Designing an antibody Fv against an OmpR/PhoB-type domain

Our target is an OmpR/PhoB-type domain-containing protein from an unclassified Pseudomonas, with this sequence: MDKTTHLNHIENPLTTYFFKRKNRTLTNKNQCVKISLTKTEFKILELFIIEHRRFITNQELIKHLEKDSENYKGLCMCFSRFQKKFEKYSHGEKLFRAVRNRGYYLIQNIEPLIETIENQLNL

Our starting Fv, numbered sequentially along each chain, is: VH: EVKLQESGGGLVQPGGSLKLSCATSGFTFSIAGMYWVRQTPEKRLEWVAYIQAIPSTQYYPDTVKGRFTISRDNAKNTLYLQMSRLKSEDTAMYYCARGEYYSGLKYWGQGTTVTVSS VL: DIVLTQSPSSLSASLGDTITITCHASQNIFIDLSWYQQKPGNIPKLLIYKASTLQTGVPSRFSGSGSGTGFTLTISSLQPEDIATYYCQQFFYSEYTFGGGTKLEIK

Every structure and binding outcome here is a computed prediction, and nothing has been measured.

We begin with VH Y102W + VL Y96D, and the predicted complex appears less stable than the starting one. VH Tyr102, in CDR-H3, had rested against the target's Arg53, Arg54 and Leu106 and hydrogen-bonded to the backbone of Ile110. VL Tyr96 had packed against and hydrogen-bonded to Arg53. The variant has no reliable placement, so we can only suspect that tryptophan fits poorly or that aspartate is too short. We keep the starting design.

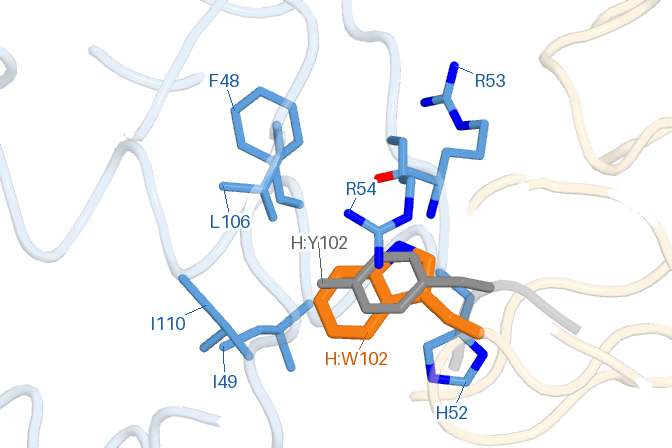
VH Y102W near the target's Arg53, Arg54, Leu106 and Ile110, with the old side chain gray, the new one orange and target residues blue. The close-ups each come from a single predicted structure, whose polar contacts are dashed; the text follows the consensus of the predictions, so the two can differ.

Carrying VH Y50H + VL Y93L, the Fv is predicted to be a stronger binder than the starting design. In CDR-H2, VH His50 hydrogen-bonds to the target's Glu51, where tyrosine only packed. In CDR-L3, VL Leu93 keeps the contact with Phe55 and gives up Thr57. New backbone hydrogen bonds also link VH Ile54 to the target's His64, and VH Tyr101 and Tyr102 to His52. These polar contacts may explain the gain, though we cannot separate the replacements. This becomes the best design so far.

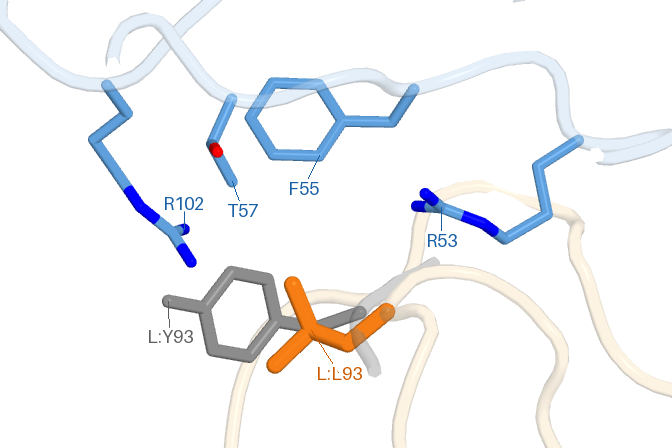
VL Y93L with the target's Arg53, Phe55, Thr57 and Arg102.

For VH Y102A + VL Y96F, the computed binding verdict is unfavorable. VL Phe96 lies against the target's Arg53 just as tyrosine did. VH Ala102, however, only grazes His52, losing the contacts with Arg53, Arg54, Leu106 and Ile110. Removing that ring is the likelier cause, and we keep both tyrosines.

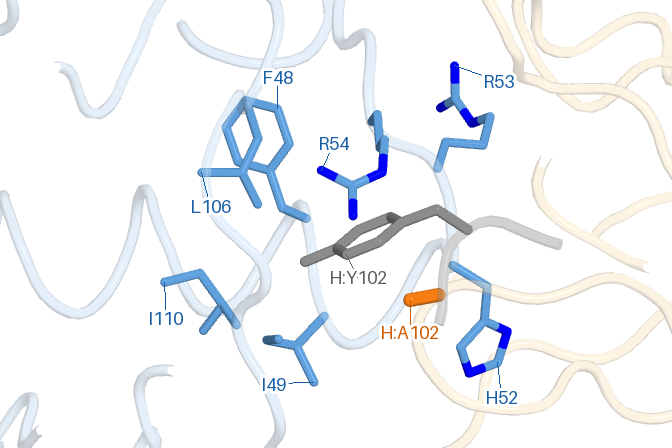
VH Y102A with the target's His52, Arg53, Arg54, Leu106 and Ile110.

VH H50Y + VH Y101K + VL F92V + VL L93Y renders the Fv less potent at binding, by prediction, than the best design so far. The Fv shifts, and VH Lys101 forms a salt bridge with the target's Glu111 but leaves Pro112. VH Tyr50 hardly reaches Glu51. VL Tyr93 adds contact with Arg102, while VL Val92 only brushes Phe55 and Tyr105, where phenylalanine packed well. The new charge pair apparently cannot pay for these losses.

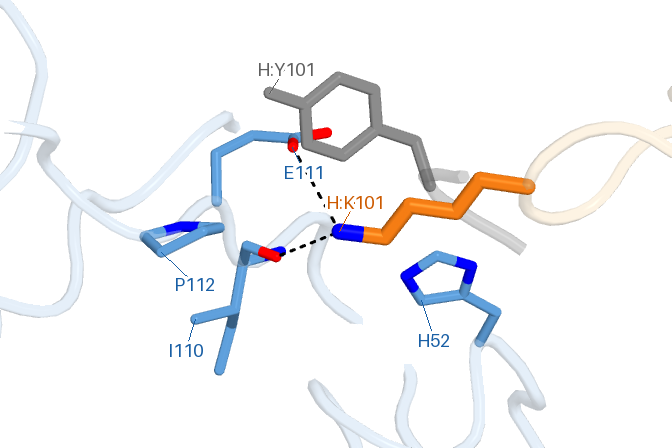
VH Y101K with the target's His52, Glu111 and Pro112.

The variant with VH H50Y + VH Y101N + VL F92Y + VL S94I is predicted to underperform the best design so far. The binding position moves again. VH Tyr50 does hydrogen-bond to the target's Glu51 here, and VL Ile94 gains contact with Phe55 and Thr57. But VH Asn101 loses Pro112, and VL Tyr92 keeps Tyr105 while losing Phe55 and a backbone bond to Arg53. The original rings may simply fit better.

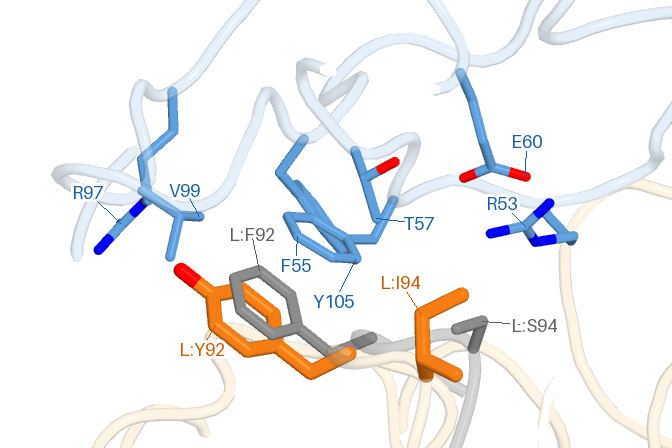
VL F92Y + VL S94I near the target's Phe55, Thr57 and Tyr105, with the old binder laid onto the new pose.

The predicted outcome of VH T57I + VL F92K is a large loss of binding. VH Thr57 had leaned on the target's Lys63, and VL Phe92 on Phe55 and Tyr105. No dependable arrangement emerges for the variant. Plausibly, a charged lysine is a poor substitute for a ring against that aromatic patch, although the isoleucine may contribute.

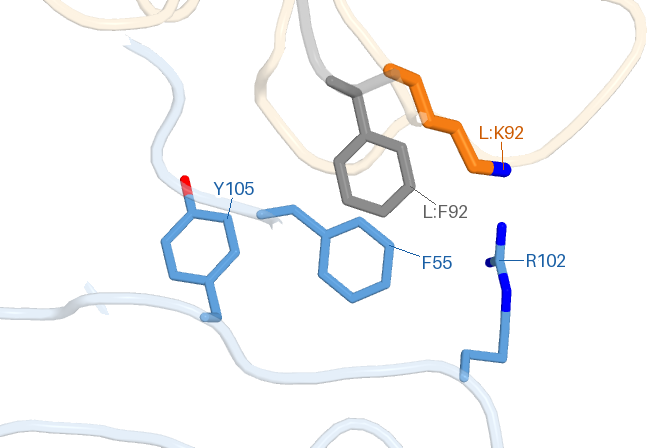
VL F92K near the target's Phe55, Arg102 and Tyr105, with the variant laid onto the earlier design's pose.

Carrying VH T28L + VH G99S + VL L93F + VL S94L, the modelled complex appears less stable than that of the best design so far. VH Leu28 gains contact with the target's Glu118, and VL Phe93 adds Thr57. VH Ser99 still only skims His52, and VL Leu94 finds no lasting partner. Meanwhile, the unchanged VH Tyr102 loses its hydrogen bonds to His52 and Ile110. Extra packing at the edges may be worth less than those central bonds.

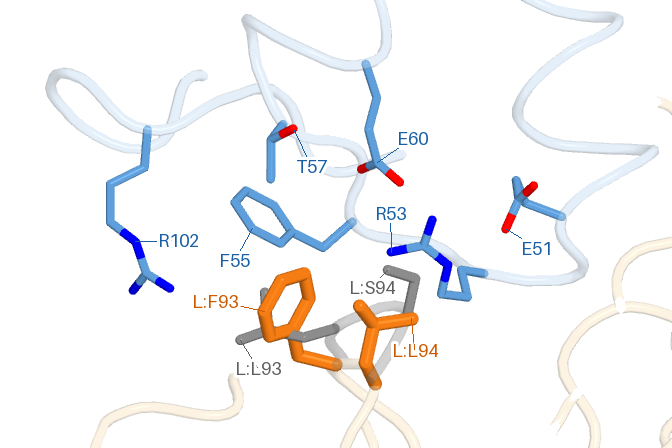
VL L93F + VL S94L with the target's Arg53, Phe55 and Thr57.

With VL F92Y + VL Y96S, the Fv is probably a weaker binder than the best design so far, as modelled. VL Tyr92 again holds the target's Tyr105 without Phe55, and the small VL Ser96 no longer reaches Arg53. The Fv repositions, gaining a salt bridge from VL Asp32 to Arg54 but losing the bond from VH His50 to Glu51. Reduced packing by CDR-L3 is a reasonable explanation.

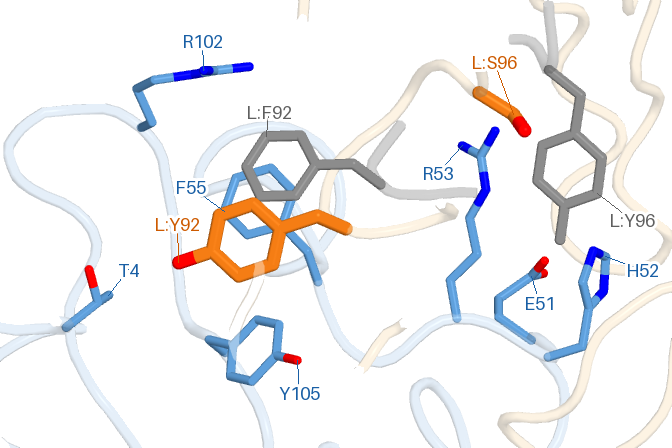
VL F92Y + VL Y96S with the target's Arg53, Phe55 and Tyr105.

Looking at VH I31P + VH H50Y + VL I31P + VL L93Y, the predicted verdict is strongly unfavorable. VH Ile31 had packed against the target's Arg21, and VL Ile31 had lightly touched Tyr105. The variant's placement is too uncertain to read. Both tyrosines were in the starting design, so suspicion falls on the prolines, which restrict the backbone and could distort CDR-H1 and CDR-L1.

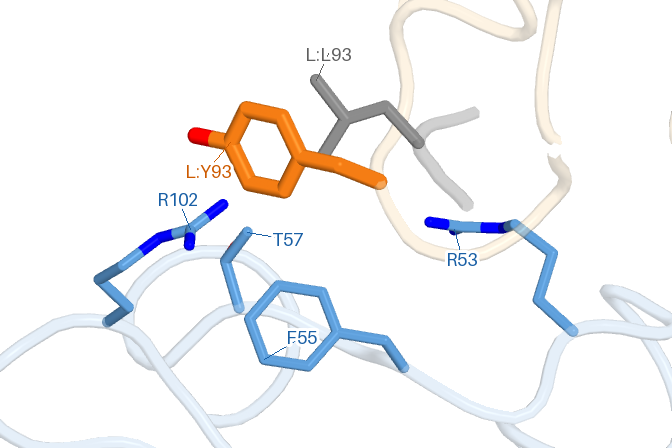
VL L93Y with the target's Phe55, Thr57 and Arg102.

VH T57D + VH R98H + VL F30I + VL F92I makes the Fv far less potent in predicted binding. These replacements remove both VL rings that lay against the target's Tyr105, the VH arginine that hydrogen-bonded to His52, and the VH threonine beside Lys63. Isoleucine is hydrophobic but lacks a flat face, which may matter here. Without a trustworthy structure, we cannot single out a cause.

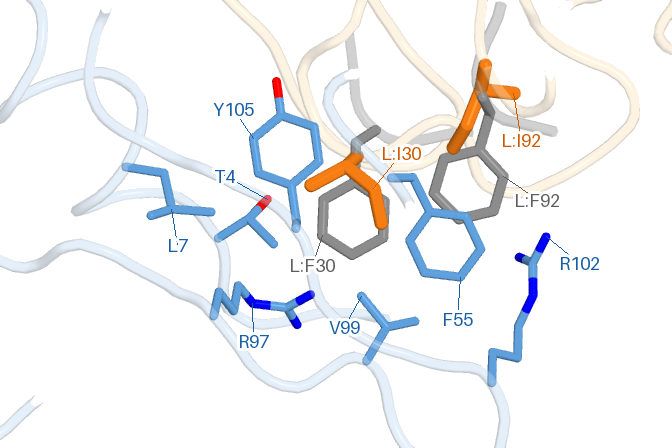
VL F30I + VL F92I with the target's Phe55, Val99 and Tyr105.

The variant with VH I54P + VH G99K + VL K50L + VL S94N is predicted to outperform the best design so far. VL Lys50, in CDR-L2, had sat near the target's Arg54, positive beside positive. Leucine packs against that arginine instead, presumably relieving repulsion. VH Lys99 hydrogen-bonds to the backbone of His52, which glycine scarcely touched. VH Pro54 gives up Glu46 and His64 and only grazes Ile50, while VL Asn94 brushes Arg53.

The Fv also shifts. VH Tyr59 and Gln52 now hydrogen-bond to the target's Glu51 in place of VH His50, and VH Tyr101 and Tyr102 lose their backbone bonds to His52. The credit belongs to the combination, and we carry all four replacements forward.

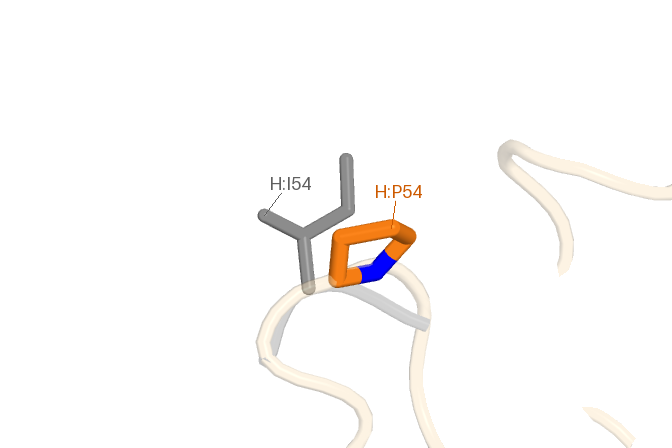
VH I54P, with the old binder laid onto the new pose and no target residue close enough to draw.

The computed outcome of VH S30N + VH P54T + VH P55T + VL Y49I is a loss of binding relative to this new best design so far. The VH threonines skim the target's Ile50, as the prolines did, and the other two positions make no sustained contact before or after. VH Gln52 trades its bond to the backbone of Glu51 for another to the same residue. The contacts do not explain the loss, though CDR-H2 may become more flexible.

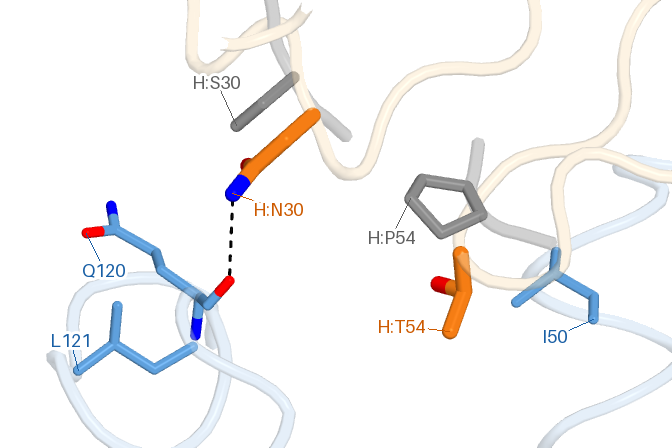
VH P54T + VH S30N with the target's Ile50, Gln120 and Leu121.

Carrying VH T28M + VL I31V + VL D32H + VL N94G, the predicted complex appears much less stable than that of the best design so far. VH Thr28 had hydrogen-bonded to the target's Glu118, and VL Asp32 to Tyr105, whereas VL Ile31 and Asn94 made only glancing contacts. No convincing structure results. Disturbing those hydrogen bonds is a possible cause, and we retain the earlier residues.

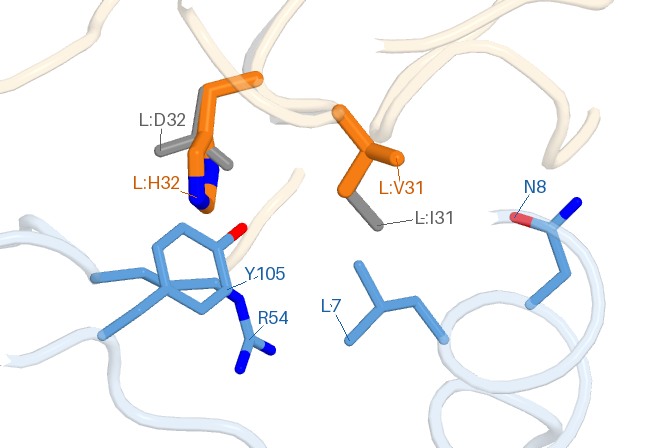
VL D32H + VL I31V near the target's Arg54 and Tyr105, with the variant laid onto the earlier design's pose.

With VH P54D + VH Y59W + VL I31V + VL F91R, the Fv is expected to be a far weaker binder than the best design so far. Tryptophan lacks the hydroxyl that VH Tyr59 could offer the target's Glu51. VL Arg91 puts a positive charge where phenylalanine brushed Arg53, and the other two positions had only faint contacts. Lost bonding and repulsion are both plausible, but the variant cannot be placed with confidence.

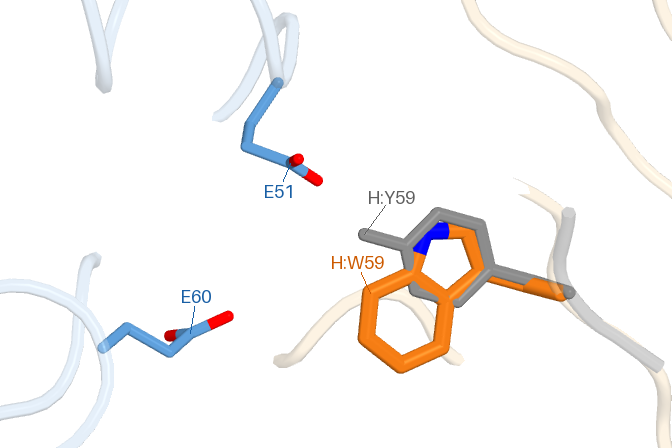
VH Y59W near the target's Glu51 and Glu60, with the variant laid onto the earlier design's pose.

The best design overall therefore carries VH Y50H + VH I54P + VH G99K + VL K50L + VL Y93L + VL S94N. It is predicted to bind far better than the start, with moderate confidence in its interface. Its sequence is: VH: EVKLQESGGGLVQPGGSLKLSCATSGFTFSIAGMYWVRQTPEKRLEWVAHIQAPPSTQYYPDTVKGRFTISRDNAKNTLYLQMSRLKSEDTAMYYCARKEYYSGLKYWGQGTTVTVSS VL: DIVLTQSPSSLSASLGDTITITCHASQNIFIDLSWYQQKPGNIPKLLIYLASTLQTGVPSRFSGSGSGTGFTLTISSLQPEDIATYYCQQFFLNEYTFGGGTKLEIK

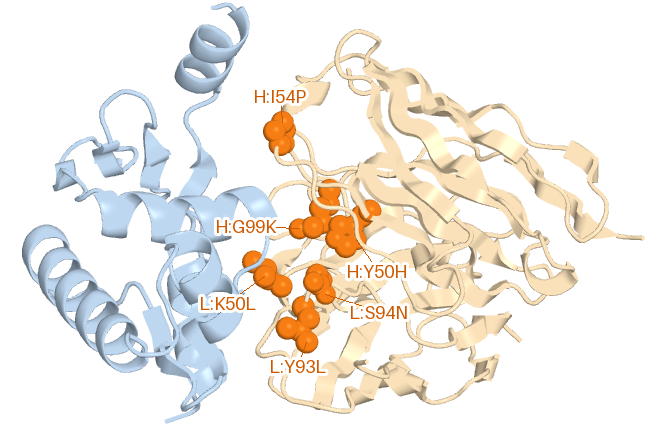
The whole final complex, with the target pale blue, the binder pale orange and side chains that differ from the start as orange spheres.

So what does this target want? The predictions favor tyrosine at VH 102, against the target's His52, Arg53, Arg54, Leu106 and Ile110, and at VH 101, against Pro112. They favor phenylalanines at VL 30 and 92 against Tyr105, with VL Phe92 and Leu93 covering Phe55. Hydrogen-bonding side chains complete the interface: VH Gln52 and Tyr59 to Glu51, VH Lys99 to the His52 backbone, VH Thr28 to Glu118, VL Gln27 to Arg102 and VL Asp32 to Tyr105. Beside Arg54, they favor a neutral, hydrophobic residue at VL 50.

They argue against replacing those central rings, placing positive charge beside the target's arginines, or putting prolines at VH 31 and VL 31. Since every trial combined replacements, these preferences remain inferences for any single position.